Biochemist: Which surface of the target, a four helix bundle protein from Flavisolibacter, does this nanobody cover?

Structural biologist: A mostly helical patch of hydrophobic side chains with an aspartate among them. The structures are models, and every effect on binding comes from a calculated assessment of the interface rather than a measurement.

Biochemist: The target sequence is: MPIQPAYKTLDVYYLSKRLVVACYELTHDLPPEEKTNLVQYIRNAGVTVHLNIAQGGFFKKKKKRKQFIKTVKNALVVLDTAVQVLIEVKLVPTEKASELRELASACYTFFDDLKKQK

The starting nanobody, numbered sequentially along its chain, is: DVQLVESGGGLVQPGGSLRLSCAASGRTDSSTAFGWFRQAPGKAREFVVAIIPLDVTYDAVSLEGRFTISRDNAKNTVYLQINSLRPEDTAVYYCASAPPRVGYSSSDEDDMDYWGQGTLVTVSS

This is the structural model for those sequences.
């Protein structure tokens, strides 16, 4: 039987799942030299966001909740920054990255709102 | 202050398809989450499918992907496409909405703020 974490019903879980998919889609056709560089940074950042949400870190108590939020927001900053580098070096056109950047922004905003609510 | 009005229900044959509409009025925009729920006679209301910001969608796994949600922001309308209809799909279908909130689930009826009156879908046996 597959593991069914309680947080799979949350909307942010599905937003971050789509974010991971967008990370893989954007990096799929990058040159081989990026496989151990920007591809890793982008894919690892997306996975970090999604896996932390699946663990339900924002349901933890004060200290662990703060660390969870920090980890997710830091990963989102790394992700957005790495994508901007791809655009600046012309490996990816701006329009191709738009969905990923909107998803990352939506996830980031959700965590800002969570911090304000507590 | 959101009003939701479902339409498009009716009697259909098994194996057929149906598209339900949910017309939204009031304070909604492209970031509003919408969900479709259904309640069969004598059963608890259950989640069917949701659309959340950036048109990300997810559904109840038990429904085998036969239910698809979409939205038309210009018409402020959300649709439910139901394919391969079965007699057990007979239910009153409800549209529900909520603004985006962290820690909330559009699959949880308790997290939805506004509800339509429902539209009856009957699949002949």
């Amino acid at each position: 039987m597959p593991i069914q974490p309680a947080y799979k019903t949350l909307d942010v879980y599905y937003l971050s799942k789509r974010l991971v998919v967008a990370c893989y889609e954007l990096t799929h056709d990058l040159p081989p030299e990026e496989k151990t560089n920007l591809v890793q940074y982008i894919r690892n950042a997306g996975v970090t966001v999604h896996l932390n949400i699946a663990q339900g870190g924002f349901f933890k108590k004060k200290k662990k909740r703060k660390q969870f939020i920090k980890t997710v927001k830091n990963a989102l900053v790394v992700l957005d920054t790495a994508v901007q580098v791809l655009i600046e070096v012309k490996l990816v056109p701006t329009e191709k990255a738009s969905e990923l950047r909107e998803l990352a922004s939506a996830c980031y905003t959700f965590f800002d709102d969570l911090k304000k609510q507590k | 202050d959101v009003q939701l009005v479902e339409s498009g229900g009716g009697l259909v044959q098994p194996g057929g398809s149906l598209r339900l509409s949910c017309a939204a009025s009031g304070r909604t925009d492209s970031s509003t989450a919408f969900g479709w729920f259904r309640q069969a006679p004598g059963k608890a209301r259950e989640f069917v499918v949701a659309i959340i910001p950036l048109d990300v969608t997810y559904d109840a796994v038990s429904l085998e992907g036969r239910f698809t949600i979409s939205r038309d922001n210009a018409k402020n309308t959300v649709y439910l496409q139901i394919n391969s209809l079965r007699p057990e799909d007979t239910a009153v279908y409800y549209c529900a909405s909520a603004p985006p909130r962290v820690g909330y689930s559009s699959s949880d009826e308790d997290d939805m703020d506004y509800w339509g009156q429902g539209t009856l879908v009957t699949v002949s046996s």

Where do they meet?

Structural biologist: In CDR2, Ile52, Leu54, Val56 and Tyr58 cover the target's Asp11, Tyr14, Leu15, Arg18, Glu102 and Leu103. In CDR3, Val102 rests against the target's Phe110 and Leu114. The binder's Tyr58, Ser106 and Tyr104 backbone all hydrogen bond to target Asp11.

Biochemist: The starting design is our template, the best so far. What do S106E and E109K do in CDR3?

Structural biologist: They are predicted to impair binding severely, and the variant cannot be placed reliably. Glu109 has no steady contact, but replacing Ser106 puts a carboxylate where a hydroxyl bonds to target Asp11, so repulsion is plausible.

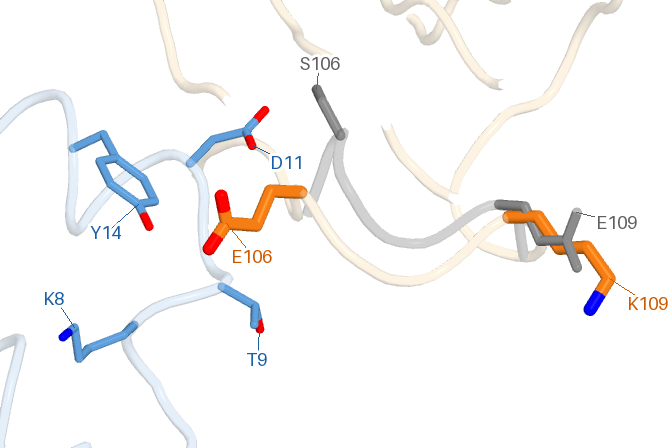
S106E and E109K laid onto the template's pose near target Thr9, Asp11 and Tyr14, with old side chains gray, new ones orange and target residues blue. Only one of the repeated predictions is pictured each time, with dashes for its possible hydrogen bonds; a bond that most other predictions lack is treated as absent in the text.

Biochemist: What about Y58A with S106Y?

Structural biologist: That pair scores far below the template, with no dependable pose. Alanine removes the ring lying against target Tyr14, and both edits alter hydrogen-bond partners of target Asp11. Either could be responsible.

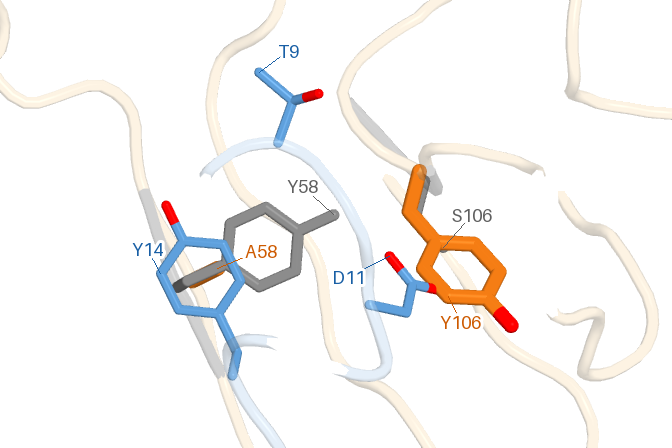
Y58A and S106Y laid onto the template's pose beside target Thr9, Asp11 and Tyr14.

Biochemist: And P100Y with S105G?

Structural biologist: They are expected to hurt badly, leaving the placement uncertain. Ser105 bonds to the backbone of target Thr9 and contacts Leu10. Pro100 has no steady partner, but losing a proline while gaining a glycine may loosen CDR3.

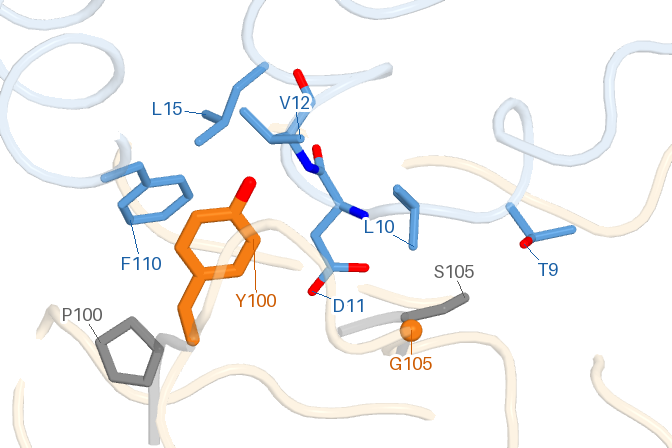
P100Y and S105G laid onto the template's pose near target Thr9, Leu10 and Phe110.

Biochemist: In CDR2, how do I52Y and P53L fare?

Structural biologist: They underperform heavily in silico, and no convincing complex emerges. Ile52 fits against target Asp11 and Leu15, where tyrosine may be too bulky. Pro53 only grazes that leucine, though it may shape the loop.

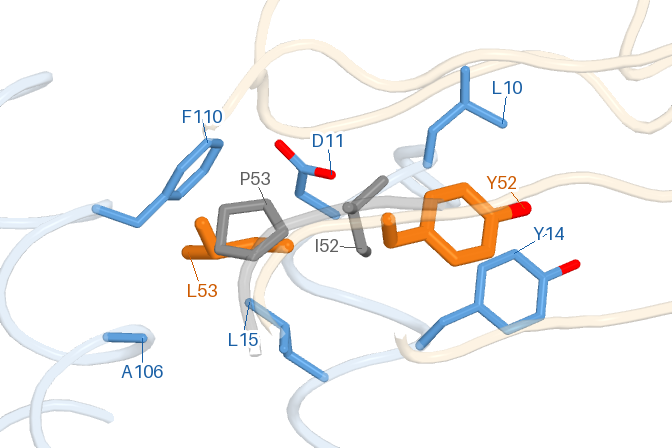
I52Y and P53L near target Asp11, Tyr14 and Leu15.

Biochemist: Suppose we take L54F and S105K.

Structural biologist: The variant scores below the template. Phe54 keeps the leucine's contacts with target Glu102 and Leu103 and adds Ala106. Lys105 lies against target Thr9 and Leu10 but lacks the serine's hydrogen bond, a loss that may outweigh the extra contact.

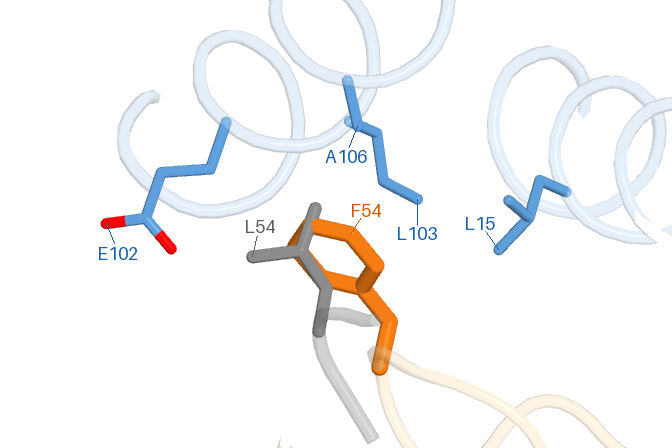
L54F beside target Glu102, Leu103 and Ala106.

Biochemist: What happens with Y58F and S107D?

Structural biologist: They are expected to reduce affinity sharply, and the pose becomes unreliable. Phenylalanine lacks the hydroxyl that bonds to target Asp11. Ser107 only brushes target Thr9, but aspartate there could bring negative charge toward Asp11. The effects cannot be separated.

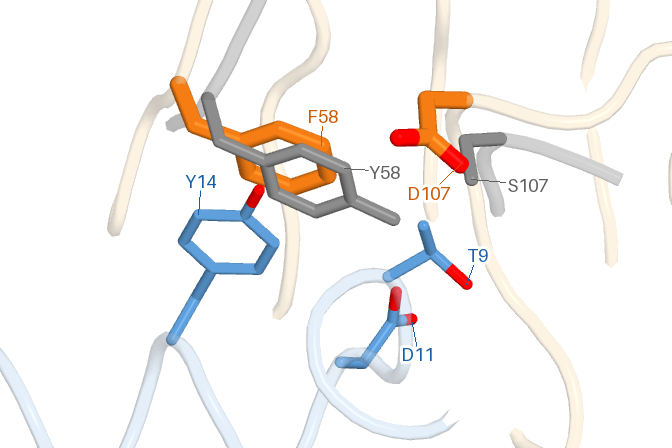
Y58F and S107D near target Thr9, Asp11 and Tyr14.

Biochemist: How about V102N and S107A?

Structural biologist: Binding is predicted to be greatly impaired, with no trustworthy placement. Short, polar asparagine probably replaces valine poorly against target Phe110 and Leu114. Ser107 has little contact to lose, though its edit may contribute.

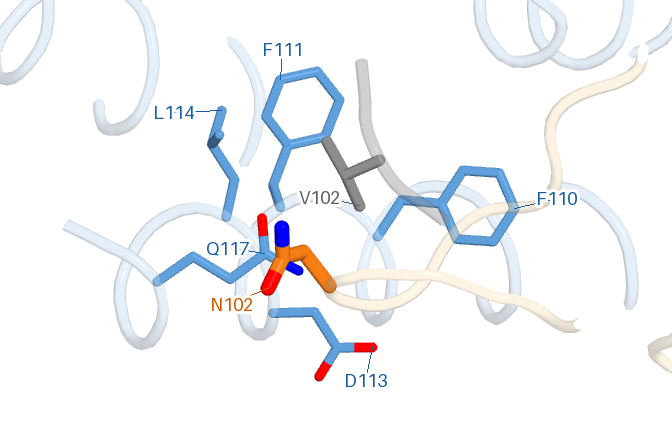
V102N laid onto the template's pose near target Phe110, Asp113 and Leu114.

Biochemist: And I52Y combined with Y58F?

Structural biologist: This scores far below the template and also lacks a credible pose. Both residues meet target Asp11, so one edit may crowd it while the other removes a hydrogen-bond donor.

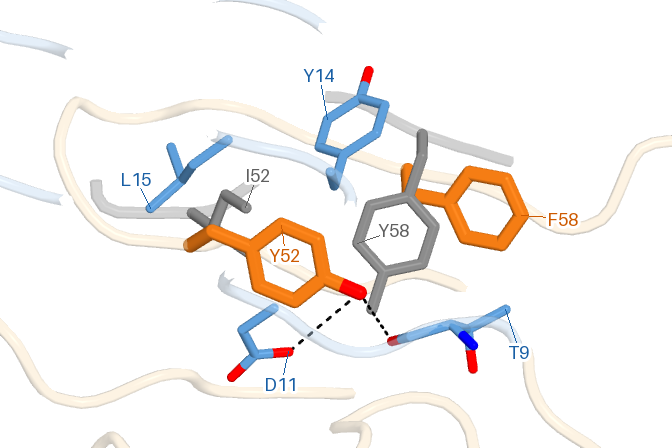
I52Y and Y58F around target Asp11, Tyr14 and Leu15.

Biochemist: What do A98R and V102R do in CDR3?

Structural biologist: They are predicted to improve binding, and the variant becomes the template. Ala98 has no steady contact, whereas Arg98 forms a salt bridge with target Asp11. Arg102 trades the valine's hydrophobic contacts for a salt bridge with target Asp113. Pairing both acids plausibly helps, but the pose also shifts. The binder's Tyr104 now nestles among the target's helices, and Tyr58 and Ser106 no longer bond to Asp11.

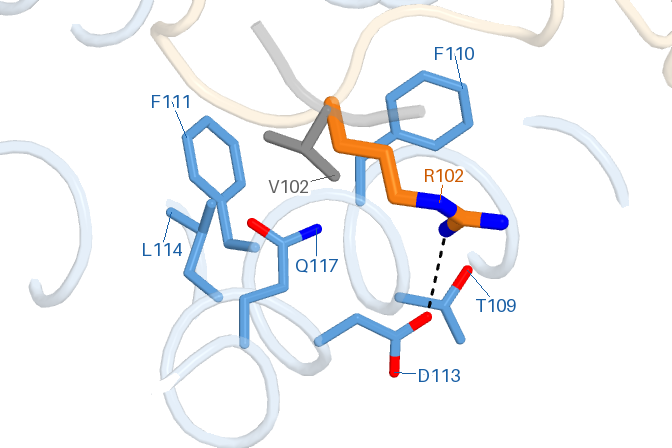
V102R near target Phe110, Asp113 and Leu114.

Biochemist: On that template, what about Y58F with E109D?

Structural biologist: The pair is expected to hurt greatly, and the binder has no clear placement. The contacts don't explain it: phenylalanine keeps the ring that meets target Tyr14, and Glu109 merely skims target Thr9.

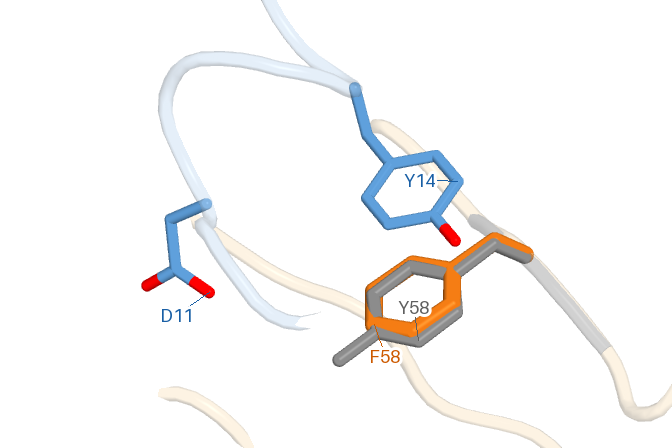
Y58F laid onto the template's pose beside target Asp11 and Tyr14.

Biochemist: And D55N with Y104L?

Structural biologist: They underperform in silico. Binder position 55 has no steady contact either way. Tyr104 lies among target Leu10, Ile53, Gly56, Gly57, Arg65, Ile69 and Phe111, bonding to the backbones of Asn52 and Ile53. Leu104 loses those bonds and, in a shifted pose, meets target Leu10, Phe58, Phe110 and Leu114. The binder's Ser105 and Ser107 gain backbone bonds to target Asp11 and Thr9, apparently too little to replace the tyrosine.

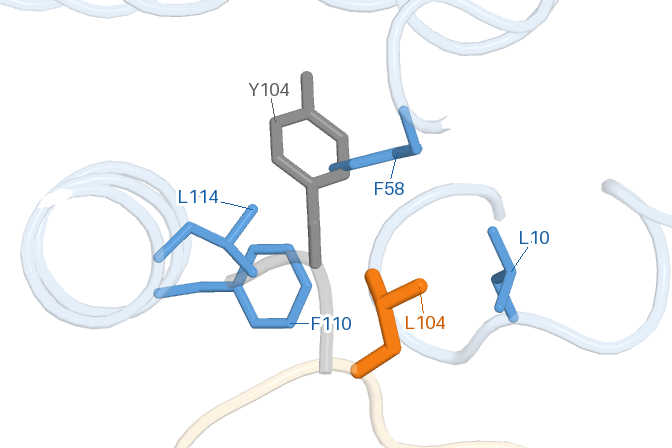
Y104L, with the old binder laid onto the new pose, near target Leu10, Phe58, Phe110 and Leu114.

Biochemist: What comes of R98A and R102P?

Structural biologist: Affinity is expected to fall steeply. Both salt bridges disappear. Ala98 has no steady partner, and Pro102 sits against target Phe110 and Leu114, much as valine does. That supports the arginines as a pair without ranking them.

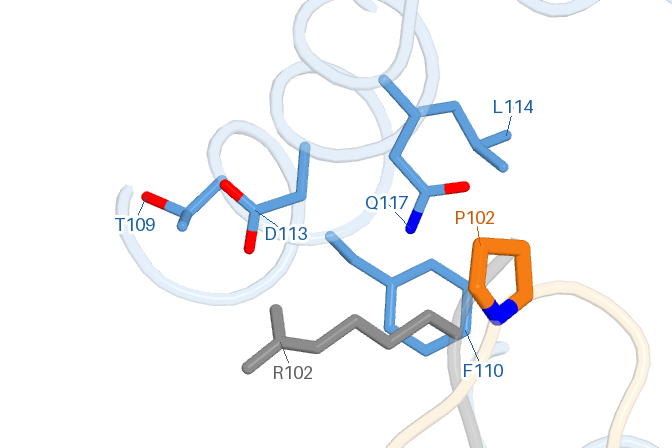
R102P near target Phe110, Asp113 and Leu114.

Biochemist: What about R102K with S105I?

Structural biologist: That scores below the template. Lys102 keeps the charge but leans on target Thr109 and Phe110 instead of bridging to Asp113. Ser105 hardly reaches target Leu10, while Ile105 contacts Phe110 and Asp11, bonding to the latter backbone to backbone. The binder's Tyr104 also gains target Val12. The lost bridge may outweigh these gains, or isoleucine may suit the loop poorly.

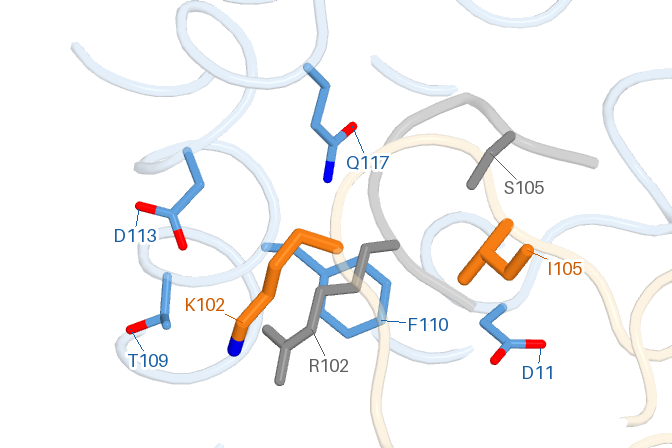
R102K and S105I near target Asp11, Thr109, Phe110 and Asp113.

Biochemist: And I52Y with R101V?

Structural biologist: They are predicted to impair binding drastically, leaving no reliable pose. Arg101 bonds to the backbone of target Thr9, lies against Asp11 and bonds to it through its own backbone. Valine lacks that reach and charge, and Tyr52 may again crowd target Asp11 and Leu15.

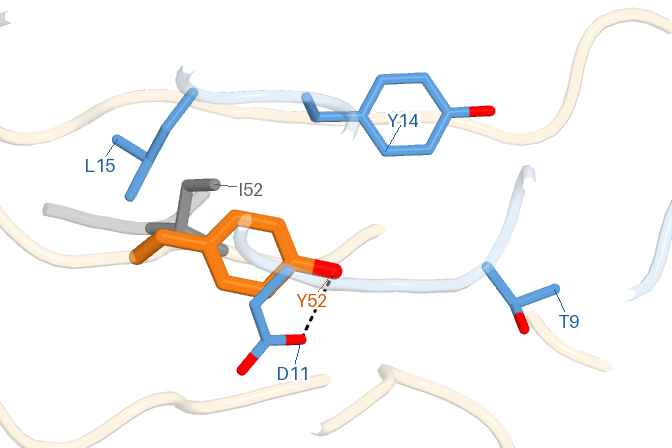
I52Y near target Asp11, Tyr14 and Leu15.

Biochemist: How do S106E and E109K fare on this template?

Structural biologist: Here they outperform it in silico and are kept. Ser106 makes only glancing contact with target Ala6, Thr9 and Leu10, while Glu106 rests on Ala6 and forms a salt bridge with Arg65. Lys109, like the glutamate it replaces, only skims the target. The contrast with the first round probably reflects the pose, since position 106 now faces an arginine rather than an aspartate.

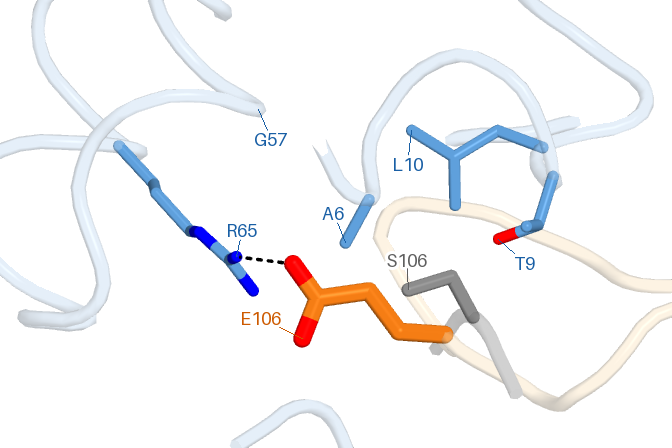
S106E near target Ala6, Thr9 and Arg65.

Biochemist: Which design is best overall?

Structural biologist: That one, carrying A98R, V102R, S106E and E109K. It scores far above the start, although its predicted interface is only moderately confident. Its sequence is: DVQLVESGGGLVQPGGSLRLSCAASGRTDSSTAFGWFRQAPGKAREFVVAIIPLDVTYDAVSLEGRFTISRDNAKNTVYLQINSLRPEDTAVYYCASRPPRRGYSESDKDDMDYWGQGTLVTVSS

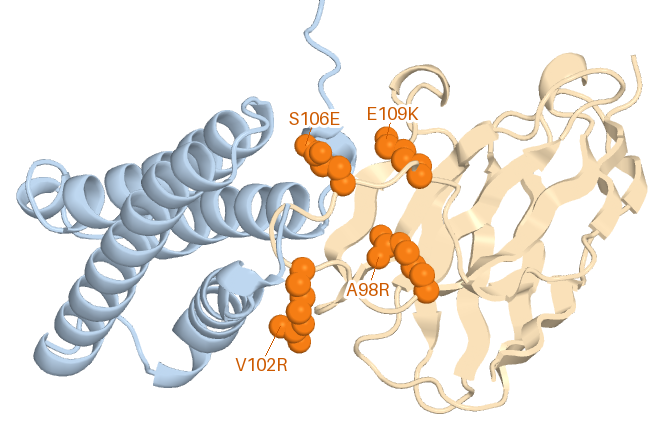
The final complex, with the target pale blue, the binder pale orange and side chains that differ from the start as orange spheres.

Biochemist: So what does this target want from a binder?

Structural biologist: The predictions favor Arg98 paired with target Asp11, Glu106 paired with target Arg65, and Tyr104 offering both a ring and hydrogen bonds between the helices. Arginine is also favored at binder position 102, though it ends up against target Phe110, so its bridge to Asp113 may be dispensable. In CDR2, they favor keeping aliphatic Ile52, Leu54 and Val56 over the surface around target Leu15 and Leu103, with Tyr58 against target Tyr14.

They disfavor acids facing target Asp11, tyrosine at binder position 52, replacing Tyr58 or Tyr104, and losing the CDR3 arginines. Every round pairs two edits, so each preference is an inference, and a charge that suits one pose may not suit another.